# Side-chain edits in a minibinder against a Geobacillus PemK/MazF toxin

The target was a PemK/MazF family toxin from a type II toxin-antitoxin system of Geobacillus. Its site combined strands bearing nonpolar and charged side chains with neighbouring loops and helices, including the C-terminal helix.

Target sequence: MNVKPGDIYDVYFGFEDQPGGKFRPVLIVEIEHNIAAAVAIKITSKGPKAPPTIHDQYRIEIQYYQEAGLTKKPWARCEKFRVFPLFVFNETNKRGTLHPDDFERVYSEYCKLRFFE

Starting two-helix binder: MSKKEIEDRLIVAREYLAESQRQLAAVEKNPGEGSEDAIRFIKKNIRLGKRAIRKAEAALAAH

Backbone model:
């Protein structure tokens, strides 16, 4: 099993403002192979608000979502992340892989937060 | 980049850092399989997040 940036998995992702969580798709954006861990960001079917909040600039619409294994129109939440050990990602919980054009747009916005680029 | 864009990114970057700090605390409190590696990665993320905030603060001060 070779996990790579752009891969999408269903994992348990905790709620921000209450106990618990739910399984949801996450997008791998960084892998540190030396320590067998990854940063993954939340994928949601909830679009930006009207009027947009400051967080909506990091809510990136995924265009080629059906071929990536997503069933509802999705957004990547570039500011909503978790660190996961790689062993949680396997063949049974993989949805697919993000189209390169979508990944480039998502990763560019993610890097603005991660590295102030 | 406009002053408002820098200010907005700084707000979100501080939330990102706080989240990384919460993740670190949670893993340290309840360690398990892979915790040592996760802790190192989260600490790296905290260091990089602080650096990003300092860059944003410097850009704001220069604006």
């Amino acid at each position: 099993m070779n996990v790579k940036p752009g891969d999408i998995y269903d994992v348990y992702f905790g709620f921000e403002d209450q106990p618990g969580g739910k399984f949801r798709p996450v997008l791998i954006v960084e892998i540190e192979h030396n320590i067998a861990a990854a940063v993954a960001i939340k994928i949601t079917s909830k679009g930006p608000k009207a009027p947009p909040t400051i967080h909506d600039q990091y809510r990136i619409e995924i265009q080629y979502y059906q071929e990536a294994g997503l069933t509802k129109k999705p957004w990547a939440r570039c500011e909503k992340f978790r660190v996961f050990p790689l062993f949680v990602f396997n063949e049974t919980n993989k949805r697919g892989t993000l189209h390169p054009d979508d990944f480039e747009r998502v990763y560019s916005e993610y890097c603005k937060l991660r590295f102030f680029e | 980049m406009s002053k408002k864009e820098i200010e907005d990114r700084l707000i979100v970057a501080r939330e990102y850092l706080a989240e990384s700090q919460r993740q670190l605390a949670a893993v340290e409190k309840n360690p398990g399989e892979g915790s040592e590696d996760a802790i190192r990665f989260i600490k790296k993320n905290i260091r990089l997040g602080k650096r990003a905030i300092r860059k944003a603060e410097a850009a704001l001060a220069a604006h």

In each trial, a script edited the best design so far, the incumbent. All structures and effects on binding were computed rather than measured.

## 1. A13K and F41H

Binder Ala13 grazed target Leu113, while Phe41, on the binder's second helix, lay against target Glu32, Ile35, Ala37, Ala38, Val39 and Val83. Predicted binding was reduced, and the variant could not be placed reliably. Polar histidine may have suited this largely nonpolar patch poorly, although its effect was not isolated.

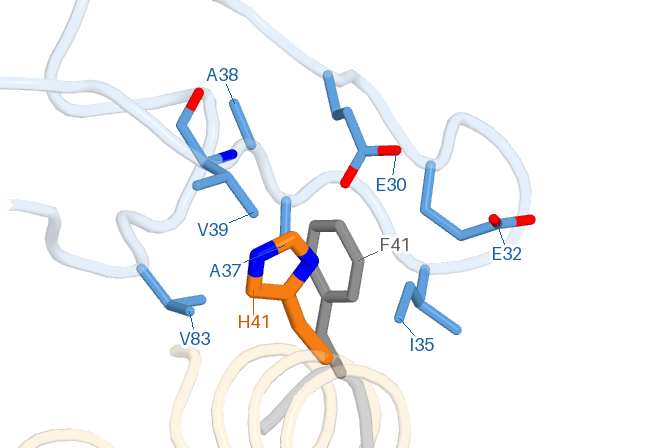
F41H overlaid on the incumbent's pose, with the old side chain gray, the new orange, and target residues including Ile35, Val39 and Val83 blue. The close-ups each come from a single predicted structure, whose polar contacts are dashed; only those that persist from model to model count as bonds in the text.

## 2. R9G and Y16V

On the binder's first helix, Arg9 hydrogen-bonded to the backbone of target Lys112 and Glu117, and Tyr16 rested on target Glu79 and Phe81. The variant was inferior by the score and lacked a dependable pose. Glycine, which has no side chain and destabilizes helices, was a plausible cause.

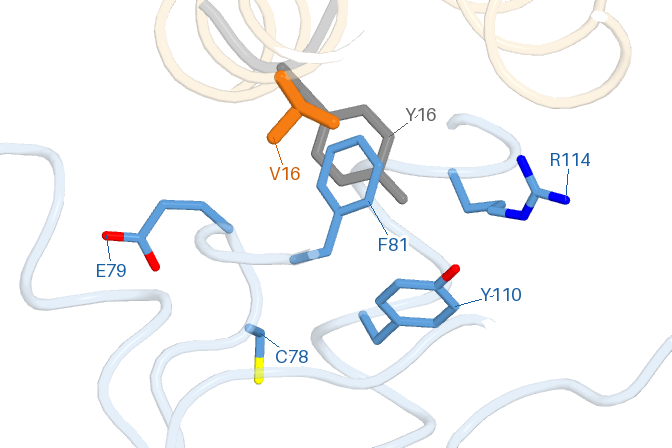
Y16V overlaid on the incumbent's pose, near target Glu79 and Phe81.

## 3. Q23V and A38L

Binder Gln23 hydrogen-bonded to the backbone of target Phe81 and Val83, and binder Ala38 just reached that valine. Predicted binding was essentially unchanged, so the incumbent stayed. Binder Val23 found no stable partner, whereas Leu38 met target Pro85, perhaps offsetting the lost bonds.

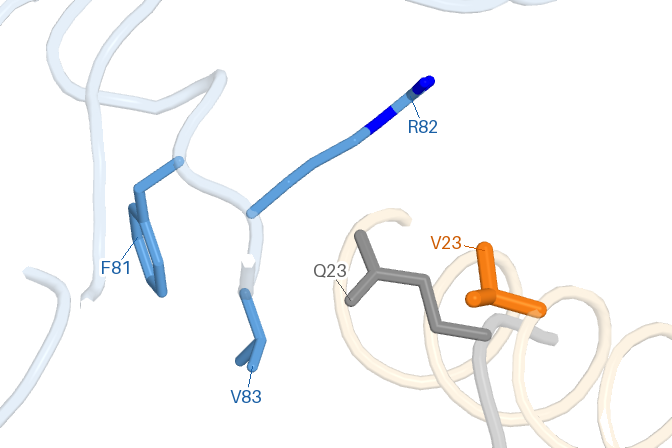
Q23V beside target Phe81, Arg82 and Val83.

## 4. E15L and Y16L

Binder Glu15 hydrogen-bonded to target His55, while Tyr16 contacted target Glu79 and Phe81. The paired leucines reduced predicted binding and left the pose uncertain. Leucine's inability to keep the histidine bond may have contributed.

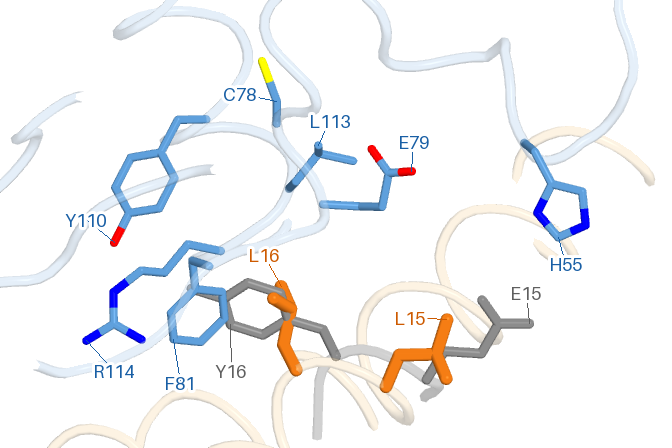
E15L and Y16L with target His55, Glu79 and Phe81.

## 5. F41I and A56I

Binder Phe41 covered the patch around target Val39, and Ala56 touched target Phe116. The result was inferior by the score, with no reliable placement. Both edits preserved nonpolar character, suggesting a problem of shape, such as exchanging a flat ring for a branched chain.

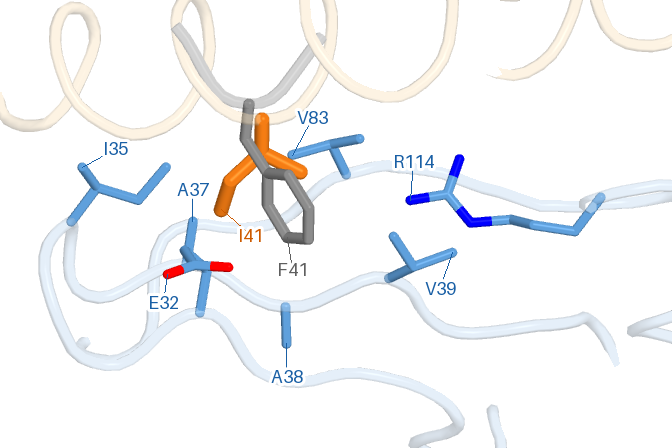
F41I overlaid on the incumbent's pose, among target Ile35, Val39 and Val83.

## 6. Y16F and A56M

Binder Tyr16, against target Glu79 and Phe81, lost its hydroxyl, and binder Ala56, against target Phe116, was lengthened. Predicted binding was reduced. No trustworthy pose emerged to explain why, though methionine may have crowded a space suited to alanine.

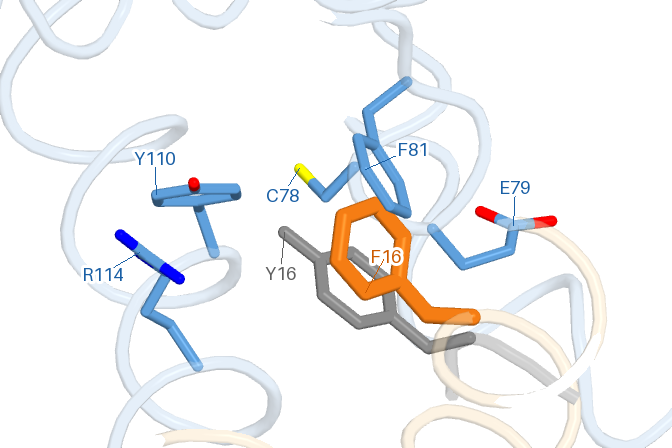
Y16F overlaid on the incumbent's pose, near target Glu79 and Phe81.

## 7. V12S and F41L

Binder Val12 nestled among target Ile54, Tyr58, Glu79 and Leu113, while Phe41 occupied the patch around target Val39. This pair proved inferior by the score, and its position was unresolved. Either edit could have weakened nonpolar packing.

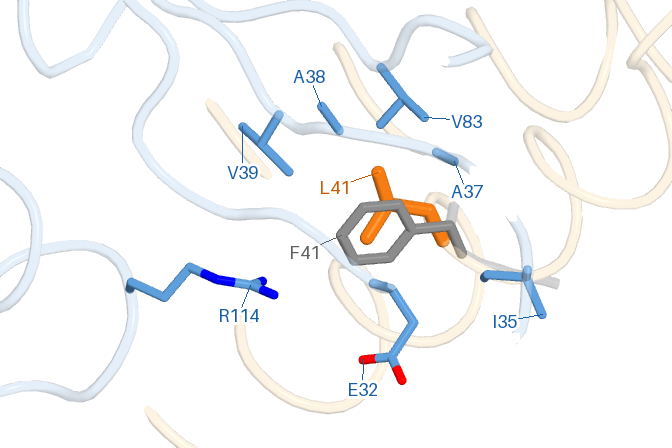
F41L overlaid on the incumbent's pose, among target Ile35, Val39 and Val83.

## 8. A13L and L48D

Binder Ala13 scarcely reached target Leu113, and Leu48 leaned on target Phe115. Predicted binding was greatly improved, and the variant became the incumbent.

Binder Leu13 now packed against target Leu113, while Asp48 formed a salt bridge with target Arg114 and still touched Phe115. Elsewhere, binder Arg9 gained a hydrogen bond to target Tyr58, and Asp37 one to the backbone of target Ala36. Fuller packing and complementary charge along the target's C-terminal helix probably helped, but their contributions could not be separated.

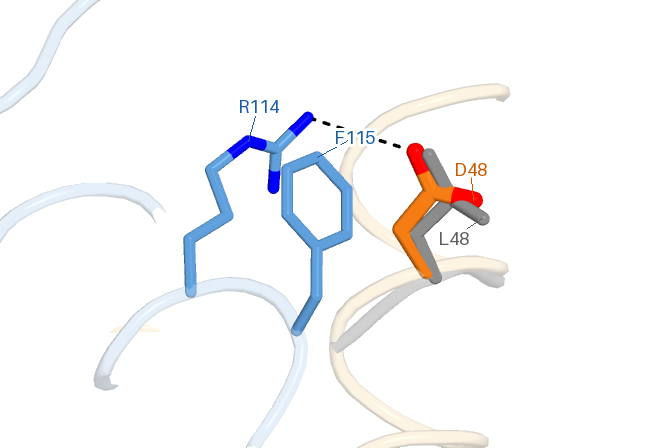
L48D beside target Arg114 and Phe115.

## 9. E15T and Y16K

Binder Glu15 retained its bond to target His55, and Tyr16 lay on target Phe81. The variant was far inferior by the score and could not be positioned with confidence. Threonine may have been too short to reach the histidine, or lysine too polar for its surroundings.

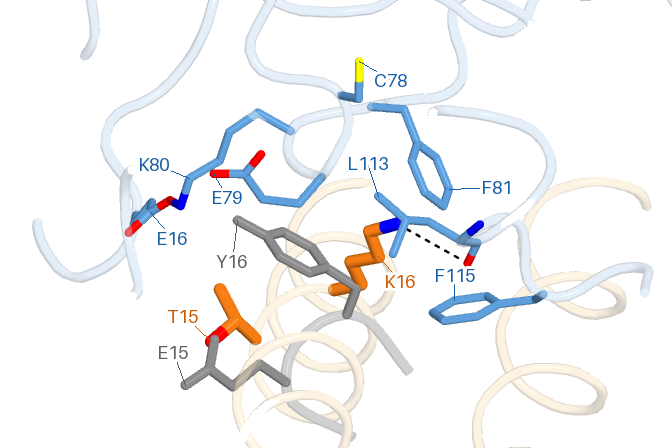
E15T and Y16K with target Glu79, Lys80 and Phe81.

## 10. Q23E and E33F

Binder Gln23 contacted target Arg82 and the Val83 backbone, while Glu33, in the binder's loop, touched target Phe87. Predicted binding was sharply reduced. Although binder Glu23 formed a salt bridge with target Arg82, binder Phe33 made no lasting contact and Asp37 lost its bond to target Ala36. The loop edit may have disturbed the adjoining helix.

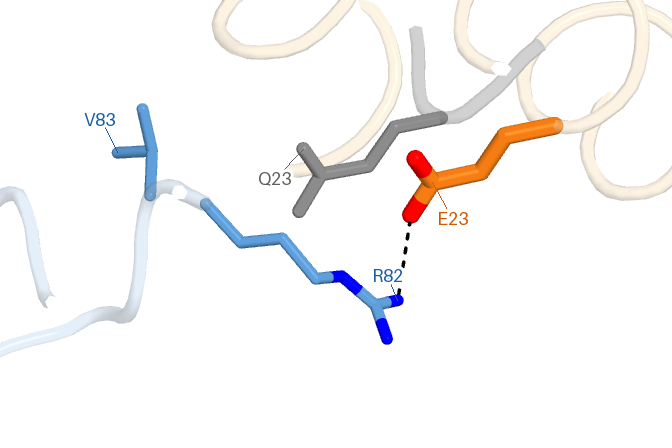
Q23E beside target Arg82 and Val83.

## 11. Y16W and D48R

Binder Tyr16 rested on target Phe81, and Asp48 paired with target Arg114. The edited design was inferior by the score. Binder Trp16 kept the ring contact and bonded to the backbone of target Phe81. Binder Arg48 bridged to target Glu30 but sat near Arg114, so repulsion probably replaced the earlier attraction.

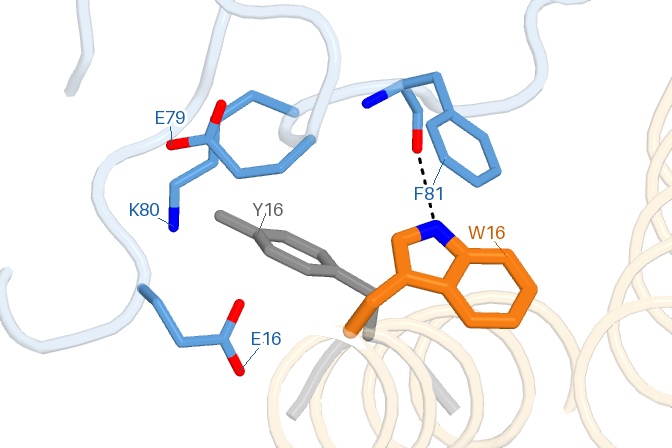
Y16W with target Glu79, Lys80 and Phe81.

## 12. S20N and N45L

Binder Ser20 brushed target Phe81, and Asn45 hydrogen-bonded to target Arg114. Predicted binding was improved, and both edits were carried forward. Binder Asn20 had no consistent partner, but Leu45 contacted target Val39, Phe81, Val83 and Arg114. Extending the nonpolar cluster beside binder Phe41 plausibly outweighed the lost hydrogen bond, though neither edit was tested alone.

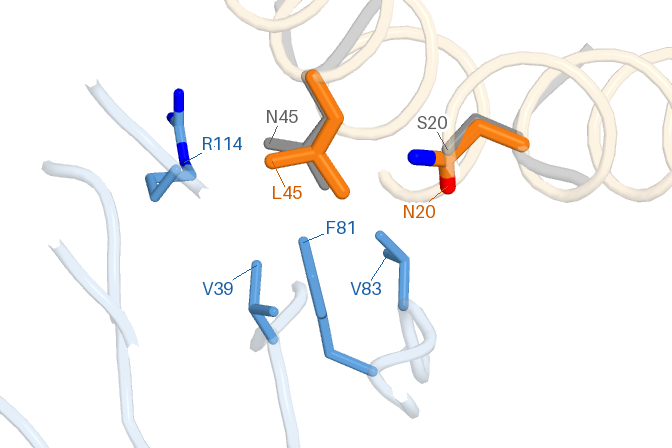
S20N and N45L with target Val39, Phe81, Val83 and Arg114.

## 13. I42S and L45Y

Binder Ile42 and Leu45 both touched target Val83, with the leucine also reaching target Val39, Phe81 and Arg114. Predicted binding was greatly reduced, and no credible pose remained. Serine presumably gave up packing, while tyrosine may have overfilled the leucine's space.

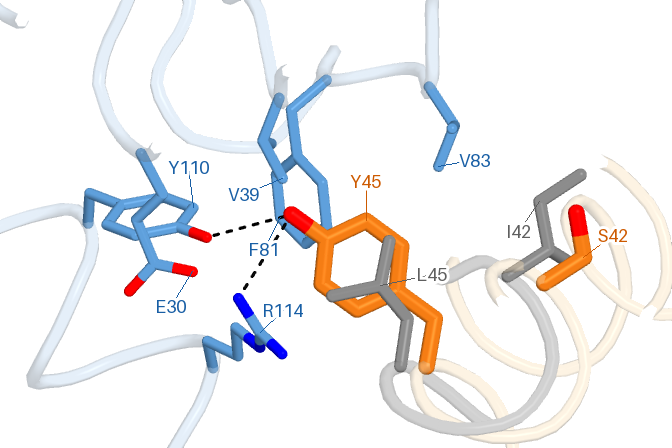
I42S and L45Y with target Val39, Phe81, Val83 and Arg114.

## 14. D8S and R9K

Binder Asp8 touched target Ile54, and Arg9 bonded to target Tyr58 while lying near the like-charged Lys112. The variant was about level by the score and was not retained. Binder Ser8 hydrogen-bonded to target Gln57, and Lys9 contacted only target Phe116. Gains and losses apparently balanced.

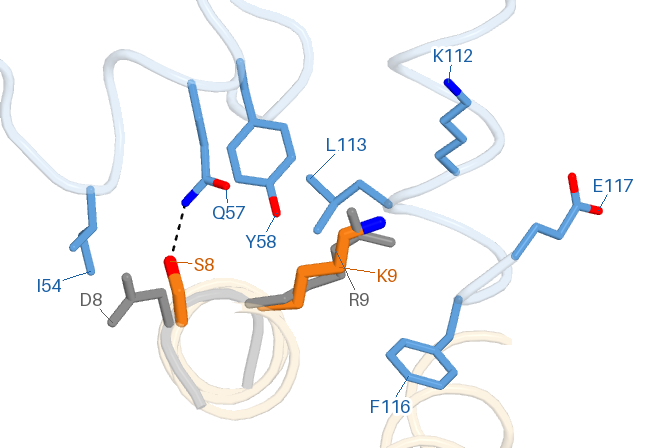
D8S and R9K with target Ile54, Gln57, Tyr58 and Phe116.

## 15. Q23M and D37W

Binder Gln23 and Asp37 hydrogen-bonded to the target backbone at Val83 and Ala36, respectively. Their replacement was far inferior by the score. Binder Met23 still touched target Arg82, but Trp37 only skimmed target Ile35, and binder Arg40 lost its bond to the backbone of target Asn34. The combined loss of backbone bonds was a likely cause.

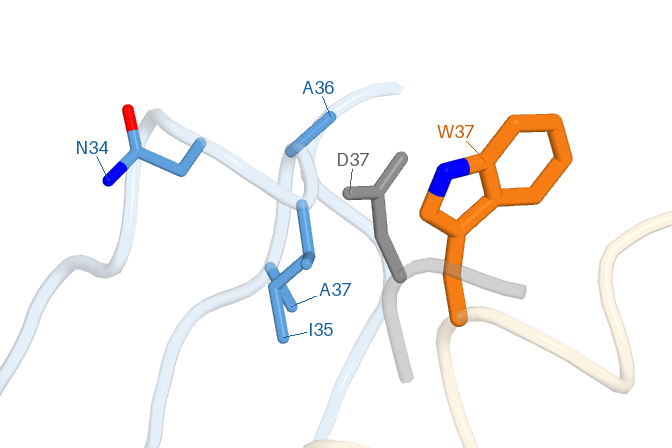
D37W beside target Asn34, Ile35, Ala36 and Ala37.

## 16. R40L and A52I

Binder Arg40 engaged target Ile35 and the Asn34 backbone, while Ala52 lightly touched the target's C-terminal segment. Predicted binding was little changed, and the incumbent stood. Binder Leu40 lost steady contact, possibly compensated by Ile52 settling against target Phe115 and Phe116.

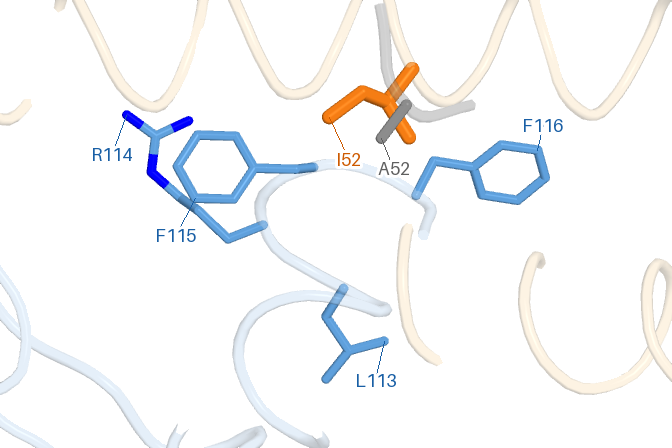
A52I with target Leu113, Arg114, Phe115 and Phe116.

## 17. K55M and A59V

Binder Lys55 and Ala59 both touched target Phe116, and the lysine also bonded to the backbone of target Phe115. The variant was comparable by the score and was set aside. Both new side chains still met target Phe116, suggesting that packing sufficed at this edge.

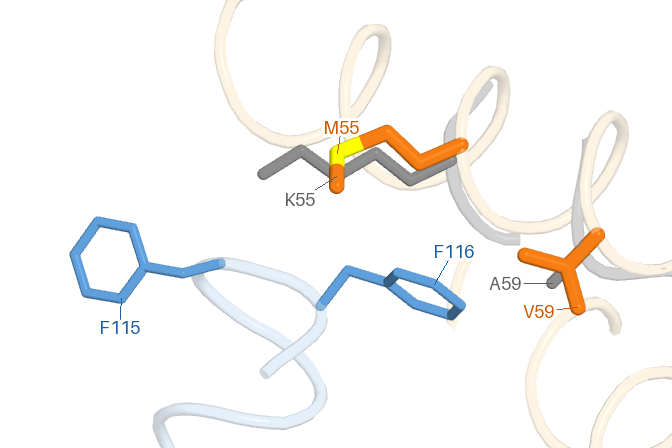
K55M and A59V beside target Phe115 and Phe116.

## 18. Y16V and Q23E

Binder Tyr16 lay on target Phe81, and Gln23 contacted target Arg82 and the Val83 backbone. The variant was superior by the score and replaced the incumbent. Binder Val16 touched target Glu79 and Phe81, Glu23 preserved the glutamine's contacts, and binder Asp48 regained target Phe115.

These modest differences did not clearly explain the gain. Each edit had appeared in an inferior variant (trials 2 and 10), so the accompanying edits or the changed background probably mattered.

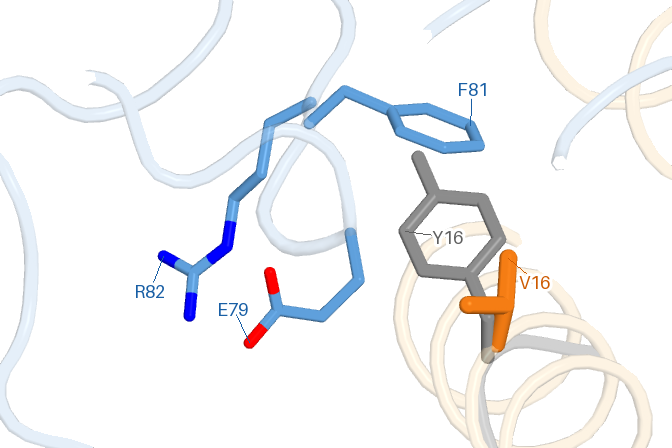
Y16V beside target Glu79, Phe81 and Arg82.

## The final design and the target's preferences

The best design carried A13L, Y16V, S20N, Q23E, N45L and L48D. It was far superior to the start by the score, and its interface was predicted with confidence.

Final sequence: MSKKEIEDRLIVLREVLAENQRELAAVEKNPGEGSEDAIRFIKKLIRDGKRAIRKAEAALAAH

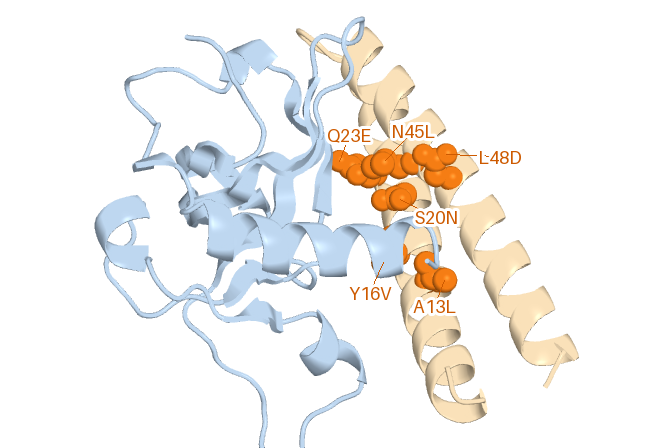
The final complex, with the target pale blue, the binder pale orange and side chains differing from the start as orange spheres.

Because edits came in pairs, preferences at single positions remained inferences. The predictions favored a nonpolar centre, with binder Phe41, Ile42 and Leu45 over the target strands around Val39 and Val83. They also favored aliphatic side chains on the first helix: binder Val12 and Leu13 against target Leu113, and Val16 against target Phe81.

Around this centre, the preferred designs placed acidic binder residues beside complementary groups: Asp48 at target Arg114, Glu15 at target His55, Glu23 at target Arg82 and Val83, and Asp37 at the backbone of target Ala36. Binder positions 8, 40, 52, 55 and 59 tolerated the substitutions tried.

The predictions disfavored variants that replaced binder Phe41 or Glu15, put serine at 12 or 42, introduced glycine at 9, enlarged Ala56, set aromatic rings at 33, 37 or 45, or brought a positive charge at 48 up against target Arg114.